Q: How does an antibody hold a surface that mixes greasy patches with charges of both signs, where each side chain has to suit its own small neighborhood? The target here is the energy transducer TonB from Xanthocytophaga flavus, possibly one domain of it, and the binder is an antibody Fv. The sequences are below, with residues numbered sequentially along each chain.
Target: MPEFPGGVQAMHSFFKKNLQWPSNKTDIGGVVFVNFLIKPDGSIVEPGIAKGLTPDFDAEAIRVIKLMPNWIYPENPDETQLQGMRCSLPIRFSQK
Starting heavy and light chains: VH: QVQLKESGPGLVQPSQTLSLTCTVSGFSLTNYDVNWVRQATGRGLEWMGGVTYRGTTYYNSALKSRLTITRDTSKSQVFLKMHSLQSEDTATYYCARLLPMFSPAYGAIDAWGQGTTVTVSS VL: DIQMTQSPASLSASLGETVTIECRASEDLYEYLAWYQQKPGKSPQLLIYNGVLLATGVPSRFSGSGSGTQYSLKINSLQSEDVASYFCQHVYNGIVTFGGGTKLELK

Here is the predicted structure of the unmutated complex.
């Protein structure tokens, strides 16, 4: 399976650093489920919403997904992995 | 296509060591995690332990003193050894493919073996 | 370690009813929660991942909801083939935790 560079801890730090609360005032956050394709070279394409929250939160989730570095495939990918992998991630928006 | 199959003895004596083999096909052990889960008749699922795609092992703290999980990636096999068997170890034993970090369904078990029943005689 | 409490432990319902099964965690799961169906005499099968996403081939009458420490599995329009035990599950740092299970029976 492909991995975010540096693993889960690095991915958490990346989202913590890059996610912004949408400019519209809302008192309630939530979770946006995004999906994307990880190509064999690790690049991220086809970002989309698997299950959305609001247009503003959805747009921010897509923005941050587009900022991700290339992901890393293991040394011996199987046939499924050689064709690219579709990944789903929960993107949580919570108040401070 | 993706398959996991458990094999080993069905009947074991108390205090002996259980040895089970999980043979996998349709995927590489270097790309997916494999875990052992057992279930006594009429009971819930109990996670025993597992081995990650990188070869790191994790164990249920209640079992780790008598449990060892190893693998042979070239043979597509994962092994479970558990010593000092008791009657409460009677269960169906499953091996299962757990999706590693950042997969489409991270942490989910998307493939299960059919299970092998192990009875520890009293 | 994370503790997972499922409720109810058993449930009887009629065909066509809607049922809901709950899973509570002692800590925030960050939506990495899965649901499994185990029919009598069979291995478990994945129903829901990431708390809310349907696994391939699972009927749309199944749905998941929740976030944080509280999750639910819902079965709309119960059918006879839904007689099974249901389990929630989470993974943290390689440690796998299952809920205690919910046995669903027809009335």
């Amino acid at each position: 399976m492909p991995e975010f560079p540096g693993g889960v801890q690095a991915m958490h730090s990346f989202f913590k650093k890059n996610l912004q609360w949408p400019s519209n005032k809302t008192d309630i956050g939530g979770v946006v489920f995004v999906n994307f394709l990880i190509k064999p070279d690790g690049s991220i394409v086809e970002p989309g919403i698997a299950k959305g929250l609001t247009p503003d939160f959805d747009a921010e989730a897509i923005r941050v997904i587009k900022l991700m570095p290339n992901w890393i495939y293991p040394e011996n990918p199987d046939e499924t992995q050689l064709q690219g992998m579709r990944c789903s991630l929960p993107i949580r928006f919570s108040q401070k | 296509q993706v398959q996991l199959k458990e094999s080993g003895p069905g009947l074991v004596q108390p205090s002996q060591t259980l040895s089970l083999t999980c043979t996998v096909s349709g995927f590489s052990l270097t790309n997916y995690d494999v875990n052992w889960v057992r279930q006594a008749t009429g009971r819930g699922l109990e996670w025993m332990g597992g081995v990650t795609y990188r070869g790191t092992t994790y164990y249920n703290s209640a079992l780790k003193s008598r449990l060892t999980i190893t693998r042979d990636t070239s043979k597509s096999q994962v092994f479970l050894k558990m010593h000092s068997l008791q009657s409460e170890d009677t269960a169906t034993y499953y091996c299962a493919r757990l999706l590693p970090m950042f997969s489409p369904a991270y942490g989910a078990i998307d493939a299960w073996g059919q299970g092998t029943t192990v009875t520890v005689s009293s | 370690d994370i503790q997972m409490t499922q409720s109810p432990a058993s449930l009887s319902a009629s065909l066509g009813e809607t049922v809901t099964i709950e899973c509570r965690a002692s800590e925030d799961l960050y939506e990495y929660l899965a649901w499994y169906q185990q029919k009598p005499g069979k291995s478990p099968q994945l129903l829901i991942y990431n708390g809310v996403l349907l696994a391939t081939g699972v009927p749309s009458r199944f749905s998941g909801s929740g976030s944080g420490t509280q999750y639910s599995l819902k079965i709309n329009s119960l059918q006879s083939e839904d007689v099974a035990s249901y389990f929630c599950q989470h993974v943290y740092n390689g440690i796998v935790t299952f809920g205690g299970g919910t046995k669903l029976e027809l009335k």
What holds the starting design in place?

A: Structures and binding effects alike are computational predictions here, not measurements, and whether any of these designs really binds is unknown. In the starting model, heavy N31 hydrogen-bonds with target M1, N76 and Q81, while heavy R54 forms a salt bridge with target E3. Heavy F102 sits in a greasy pocket that includes target V8, M11 and W71. On the light chain, D28 and E31 both form salt bridges with target R92, and V52 lies against target F33 and K51.

Q: Start with the light chain: Y to A at position 32 and V to H at position 52. Is the double mutant predicted to strengthen or weaken binding to the target?

A: Predicted to weaken it, so the starting design remains the current lead. Light Y32 rests on target P90, and light V52 covers target F33 and K51. The model doesn't place either new side chain reliably, so their contacts can't be read. A likely reason is lost greasy cover, since alanine is much smaller than tyrosine and histidine is more polar than valine. The pair doesn't show which substitution costs more.

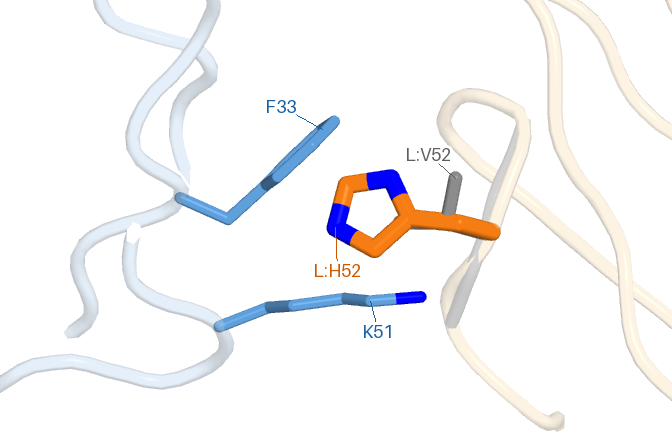
Light V to H at position 52, laid onto the earlier design's pose, with the old side chain gray, the new one orange and target F33 and K51 blue. In every panel, a dashed line is a polar contact in that particular model; some don't hold up in repeat predictions, and the text doesn't count them.

Q: Now the heavy chain: F to Y at position 102 with S to L at position 103. Quick sanity check: gain, loss or wash?

A: Gain, by prediction, and this mutant becomes the current lead. F102 touches target E3, F4, G7, V8, M11 and W71. Y102 keeps only E3, M11 and W71, but its backbone now hydrogen-bonds with the backbone of target S88. Position 103 touches target M1 before and after. Leucine probably suits that methionine better than serine, being larger and greasier, though the two substitutions can't be separated.

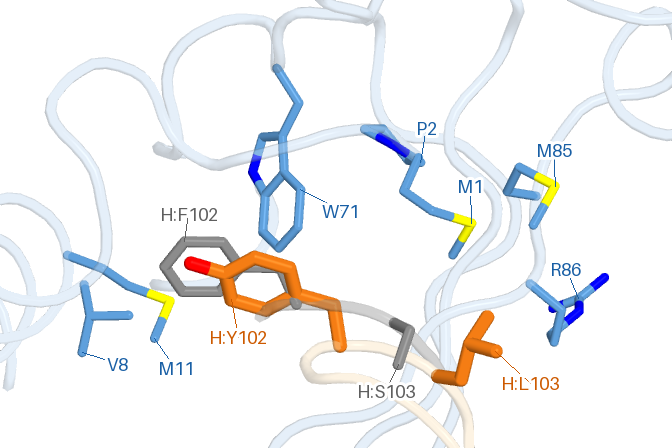
Heavy F to Y at position 102 and S to L at position 103, near target M1, V8, M11, W71 and R86.

Q: Next, P to V at heavy position 104 and V to S at light position 52. Is this mutant predicted to bind the target more strongly?

A: No, it is predicted to bind more weakly, and the current lead stays. Heavy P104 lies against target R86, C87 and S88, and light V52 again covers F33 and K51. Neither replacement has a dependable modelled position. Serine is smaller and more polar than valine, so it probably covers target F33 less well. The contacts don't say what valine does at heavy 104.

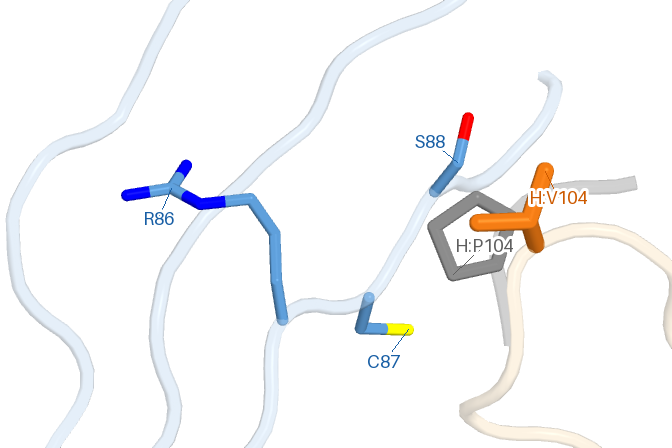
Heavy P to V at position 104, near target R86, C87 and S88.

Q: What about L to S at heavy position 103, along with Y to D at light position 30? Could that weaken the interaction with the target?

A: Yes, it likely weakens it, and by a large margin in the prediction, so the current lead holds. Heavy L103 touches target M1, while light Y30 only grazes target P90 and R92. Both new side chains are modelled too uncertainly to interpret. Going back to serine probably gives up greasy contact with M1. An aspartate near R92 might look favorable by charge alone, so the contacts don't fully account for so large a drop.

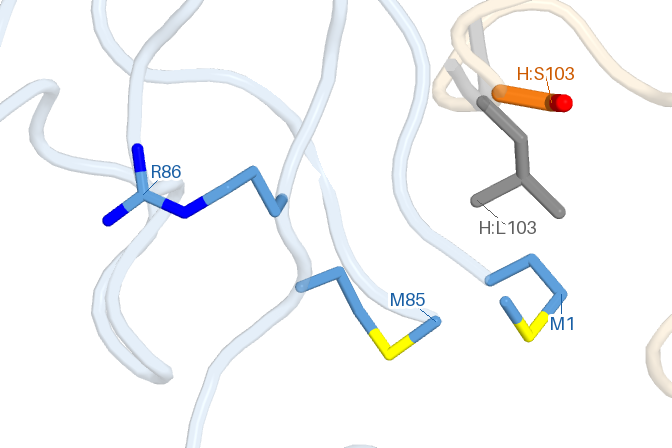
Heavy L to S at position 103, near target M1, M85 and R86.

Q: Two more heavy-chain substitutions: Y to E at position 106 and A to D at position 108. Say what they do to the interaction with the target.

A: They tighten it, with a large predicted improvement, and the double mutant is the new current lead. Yet neither position has a steady target contact before or after. The changes appear elsewhere: heavy N31 regains hydrogen bonds to the backbones of target M1 and N76 but loses one to D78, and heavy Y53 shifts from M1 to E3. Heavy P104 also loses its contact with S88. These contacts don't explain the size of the gain.

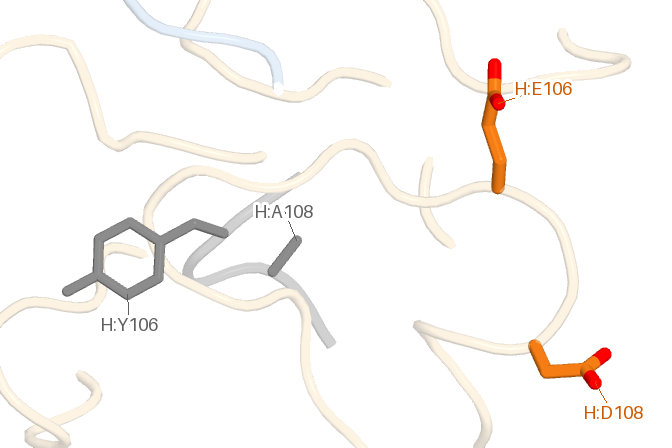
Heavy Y to E at position 106 and A to D at position 108, with the old binder laid onto the new pose and no target residue close enough to be drawn.

Q: Back to the light chain, with E to W at position 31 and Y to S at position 49. Is the mutant predicted to strengthen or weaken binding to the target?

A: Predicted to weaken it, by a large margin, so the current lead is unchanged. Light E31 touches target V31, F33 and P90 and forms a salt bridge with R92. Light Y49 only grazes target S88. The new side chains have no reliable placement, but tryptophan carries no charge to pair with R92, which probably contributes to the loss. The share due to position 49 is unknown.

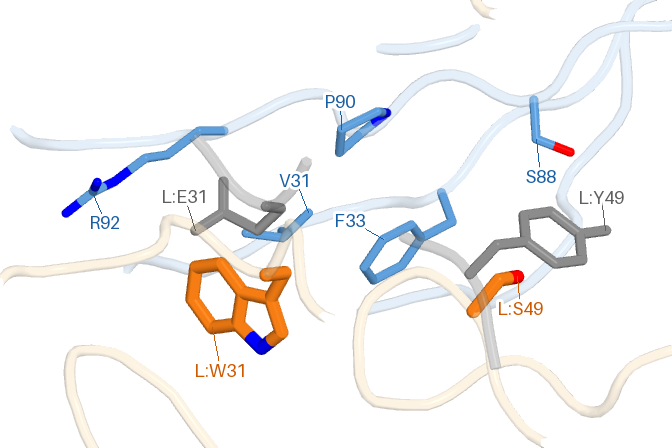
Light E to W at position 31 and Y to S at position 49, near target V31, F33, S88, P90 and R92.

Q: Consider heavy R to K at position 54 and Y to L at position 102. Gain, loss or wash?

A: A predicted wash, and the current lead is kept. K54 preserves the salt bridge with target E3, as its positive charge allows. Y102 hydrogen-bonds to the backbone of target P2, touches W71, C87 and L89, and shares a backbone hydrogen bond with S88. L102 gives up those hydrogen bonds and touches V8, M11 and W71 instead. The new greasy contacts may offset the lost polar ones.

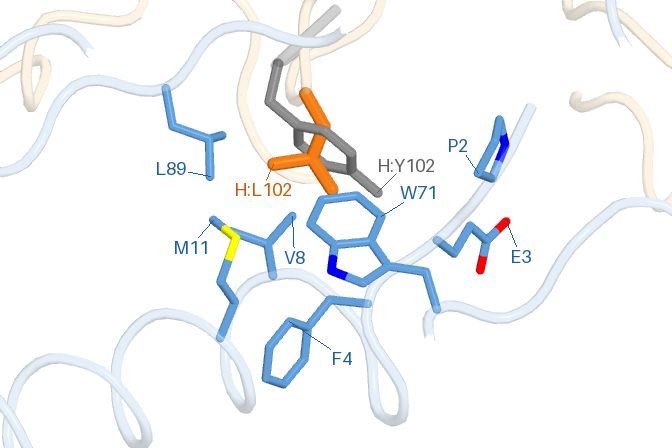
Heavy Y to L at position 102, near target P2, V8, M11, W71 and L89.

Q: Then Y to L at heavy position 32 and D to G at light position 28. Is that predicted to bind the target more strongly?

A: No, it is predicted to bind much more weakly, and the current lead stands. Heavy Y32 touches target M1 and hydrogen-bonds with D78, while L32 holds nothing steadily. Light D28 loses its salt bridge with target R92, and heavy N31 loses its backbone hydrogen bond with M1. The likely problem is that neither new side chain can make the polar contact its predecessor made.

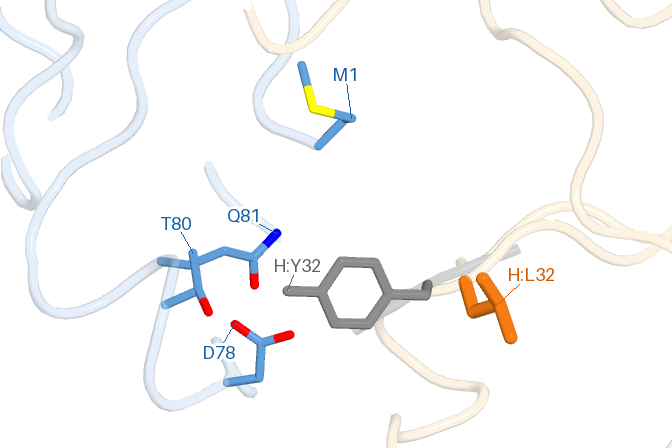
Heavy Y to L at position 32, near target M1, D78, T80 and Q81.

Q: Could Y to G at light position 49, combined with Y to H at light position 92, weaken the interaction?

A: Yes, the prediction is a large weakening, and the current lead remains. Light Y49 grazes target S88, and light Y92 lies against target V8. Neither replacement is placed with confidence. Histidine is smaller and more polar than tyrosine, so it probably covers V8 less well, but the pair leaves the blame undivided.

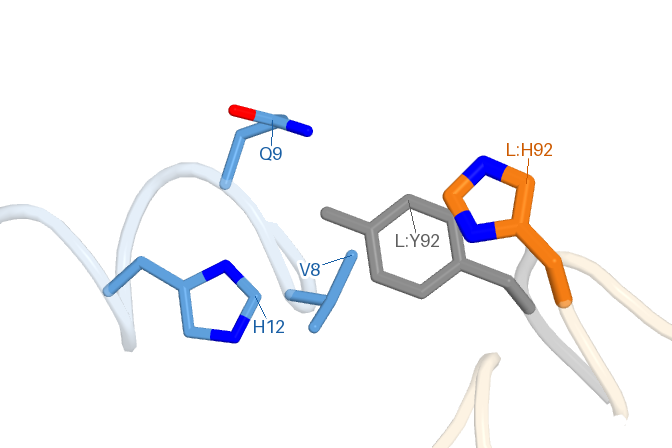
Light Y to H at position 92, near target V8, Q9 and H12.

Q: Say what Y to G at heavy position 102 and P to T at heavy position 104 do to the interaction.

A: Together they tighten it, by prediction, and this mutant becomes the current lead. G102 gives up the tyrosine's side-chain contacts but keeps the backbone hydrogen bond with target S88. P104 touches R86 and C87, whereas T104 hydrogen-bonds to the backbone of R86 through both its own backbone and its side chain. Elsewhere, heavy Y32 now touches target Q81, and light N50 hydrogen-bonds to the backbone of S88. Threonine's polar side chain probably helps, since proline's cannot hydrogen-bond, though the credit stays shared.

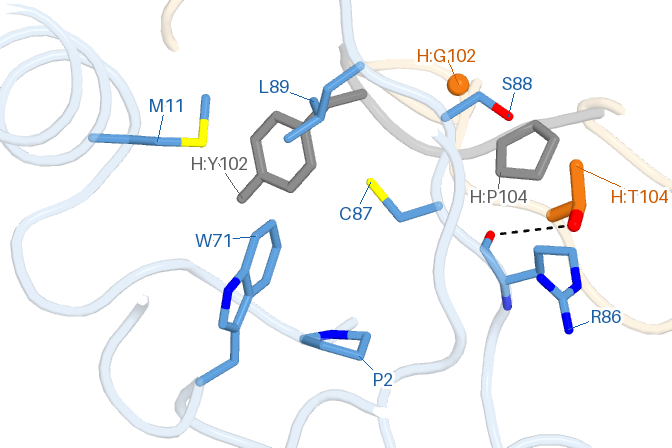
Heavy Y to G at position 102 and P to T at position 104, near target P2, M11, W71, R86, S88 and L89.

Q: With that lead, try L to F at heavy position 103 and E to T at heavy position 106. Is the mutant predicted to strengthen or weaken binding?

A: Neither; predicted binding stays about the same, and the current lead is kept. L103 now touches target C87, while F103 reaches M1, P2, I38, W71 and C87. Position 106 only grazes the target with either residue. Heavy Y32 gains contact with D78, but heavy N31 loses a hydrogen bond to Q81. The larger aromatic ring finds more neighbors, yet the contacts don't show why that brings no net gain.

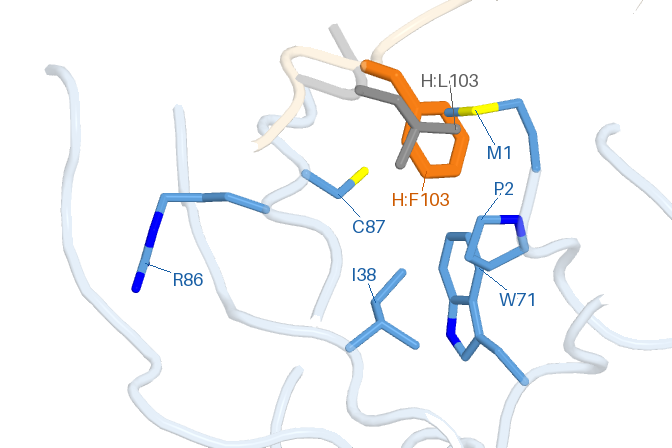
Heavy L to F at position 103, near target M1, P2, I38, W71, R86 and C87.

Q: Heavy Y to G at position 53 and T to S at position 104: gain, loss or wash?

A: A wash in the prediction, so the current lead stays. Y53 hydrogen-bonds with target E3 and lies against it, and G53 does neither. S104 merely brushes R86, without threonine's hydrogen bonds. Heavy R54 also pairs with E3 in the current lead, which may cushion the loss of Y53.

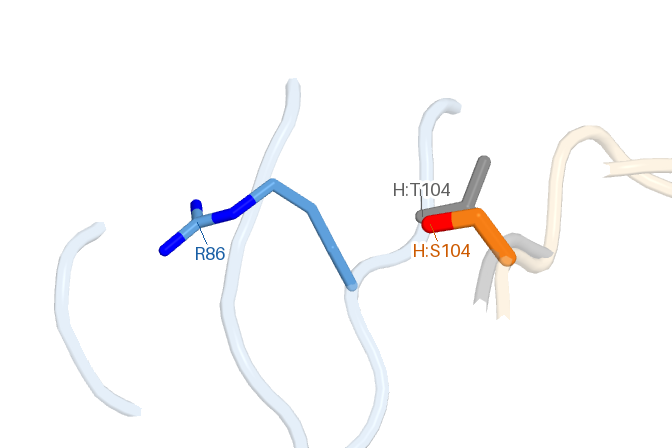
Heavy T to S at position 104, near target R86.

Q: Is a mutant with E to D at heavy position 106 and Y to S at light position 32 predicted to bind the target more strongly?

A: No, it appears comparable by prediction, and the current lead is unchanged. D106 keeps the negative charge and, like E106, barely meets the target. Light Y32 hydrogen-bonds with target H12 and touches H12 and P90, all of which S32 loses. Heavy M101 gains contact with target M11, which may compensate in part.

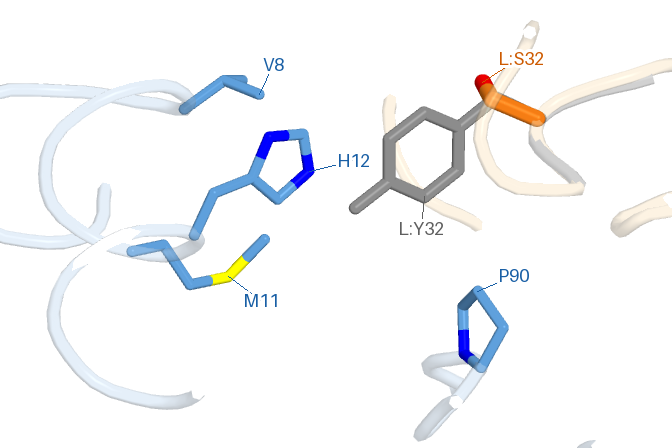
Light Y to S at position 32, near target V8, M11, H12 and P90.

Q: Could M to F at heavy position 101, with T to S at heavy position 104, weaken the interaction?

A: Unlikely; it is predicted to stay similar, and the current lead is retained. M101 touches target V8, and F101 touches V8 and L89. S104 keeps the backbone hydrogen bond with R86 but loses the side-chain one. Phenylalanine is greasy like methionine, which probably explains why it fits here.

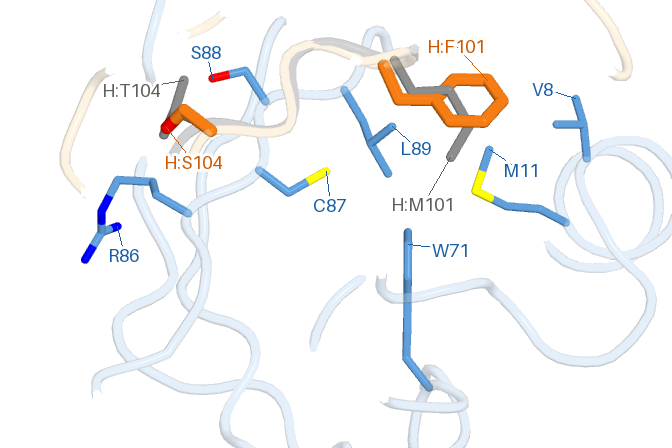
Heavy M to F at position 101 and T to S at position 104, near target V8, M11, R86, C87 and L89.

Q: Say what D to S at light position 28 and E to Q at light position 31 do to the interaction.

A: They loosen it, by prediction, and the current lead holds. D28 and E31 each form a salt bridge with target R92, and both bridges vanish. Q31 still touches F33 and P90. Both replacements are neutral, so losing the negative charge facing R92 is the likely reason.

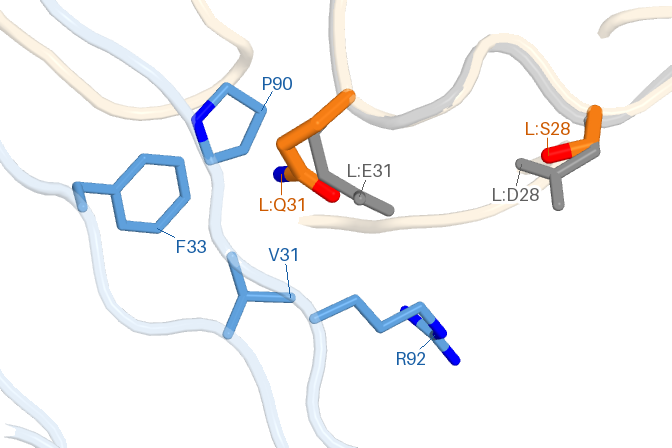
Light E to Q at position 31 and D to S at position 28, near target V31, F33, P90 and R92.

Q: Which design is best overall, and how does it differ from the start?

A: The best is the mutant that brought in G102 and T104, built on the earlier substitutions. Against the start, its heavy chain carries F to G at 102, S to L at 103, P to T at 104, Y to E at 106 and A to D at 108. The light chain is unchanged. It is predicted to bind far better than the starting design.
Final heavy and light chains: VH: QVQLKESGPGLVQPSQTLSLTCTVSGFSLTNYDVNWVRQATGRGLEWMGGVTYRGTTYYNSALKSRLTITRDTSKSQVFLKMHSLQSEDTATYYCARLLPMGLTAEGDIDAWGQGTTVTVSS VL: DIQMTQSPASLSASLGETVTIECRASEDLYEYLAWYQQKPGKSPQLLIYNGVLLATGVPSRFSGSGSGTQYSLKINSLQSEDVASYFCQHVYNGIVTFGGGTKLELK

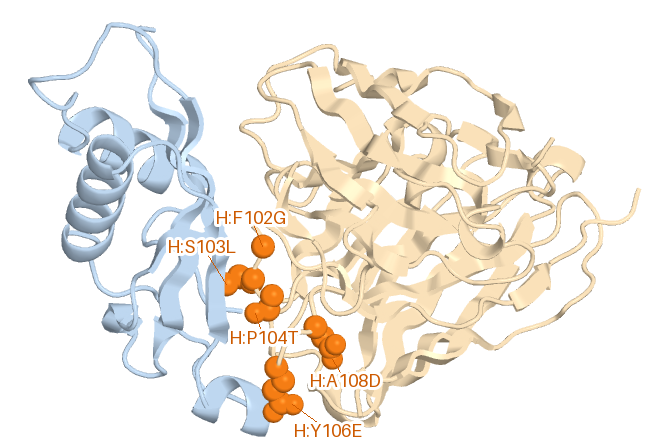
The whole final complex, with the target pale blue, the binder pale orange and the side chains that differ from the start shown as orange spheres.

Q: So what does this target want from a binder?

A: The predictions favor acidic side chains at light 28 and 31, facing target R92; every mutant that neutralizes either one is predicted to be weaker. They favor a greasy residue at light 52 against F33, as histidine and serine there both appear in weakened pairs. Light Y49 and Y92 look worth keeping, though less certainly, because they were only changed together or alongside other positions.

On the heavy chain, a positive charge at 54 suits target E3, and lysine seems to serve as well as arginine. Y32 looks valuable beside M1, though its only test was paired with the loss of light D28. Position 101 accepts methionine or phenylalanine, and 103 favors leucine or phenylalanine over serine. Position 102 is tolerant: glycine works in the best design, where its backbone still bonds with S88. At 104, threonine or serine looks suitable, while valine appears only in a weakened pair.

Acids at 106 and 108 came with a large predicted gain that the contacts don't explain, and 106 later tolerates threonine. Heavy Y53 and light Y32 seem more expendable, since losing either, in a pair, leaves predicted binding about the same. Above all, the predictions advise against removing the negative charges facing R92 or putting polar residues over F33.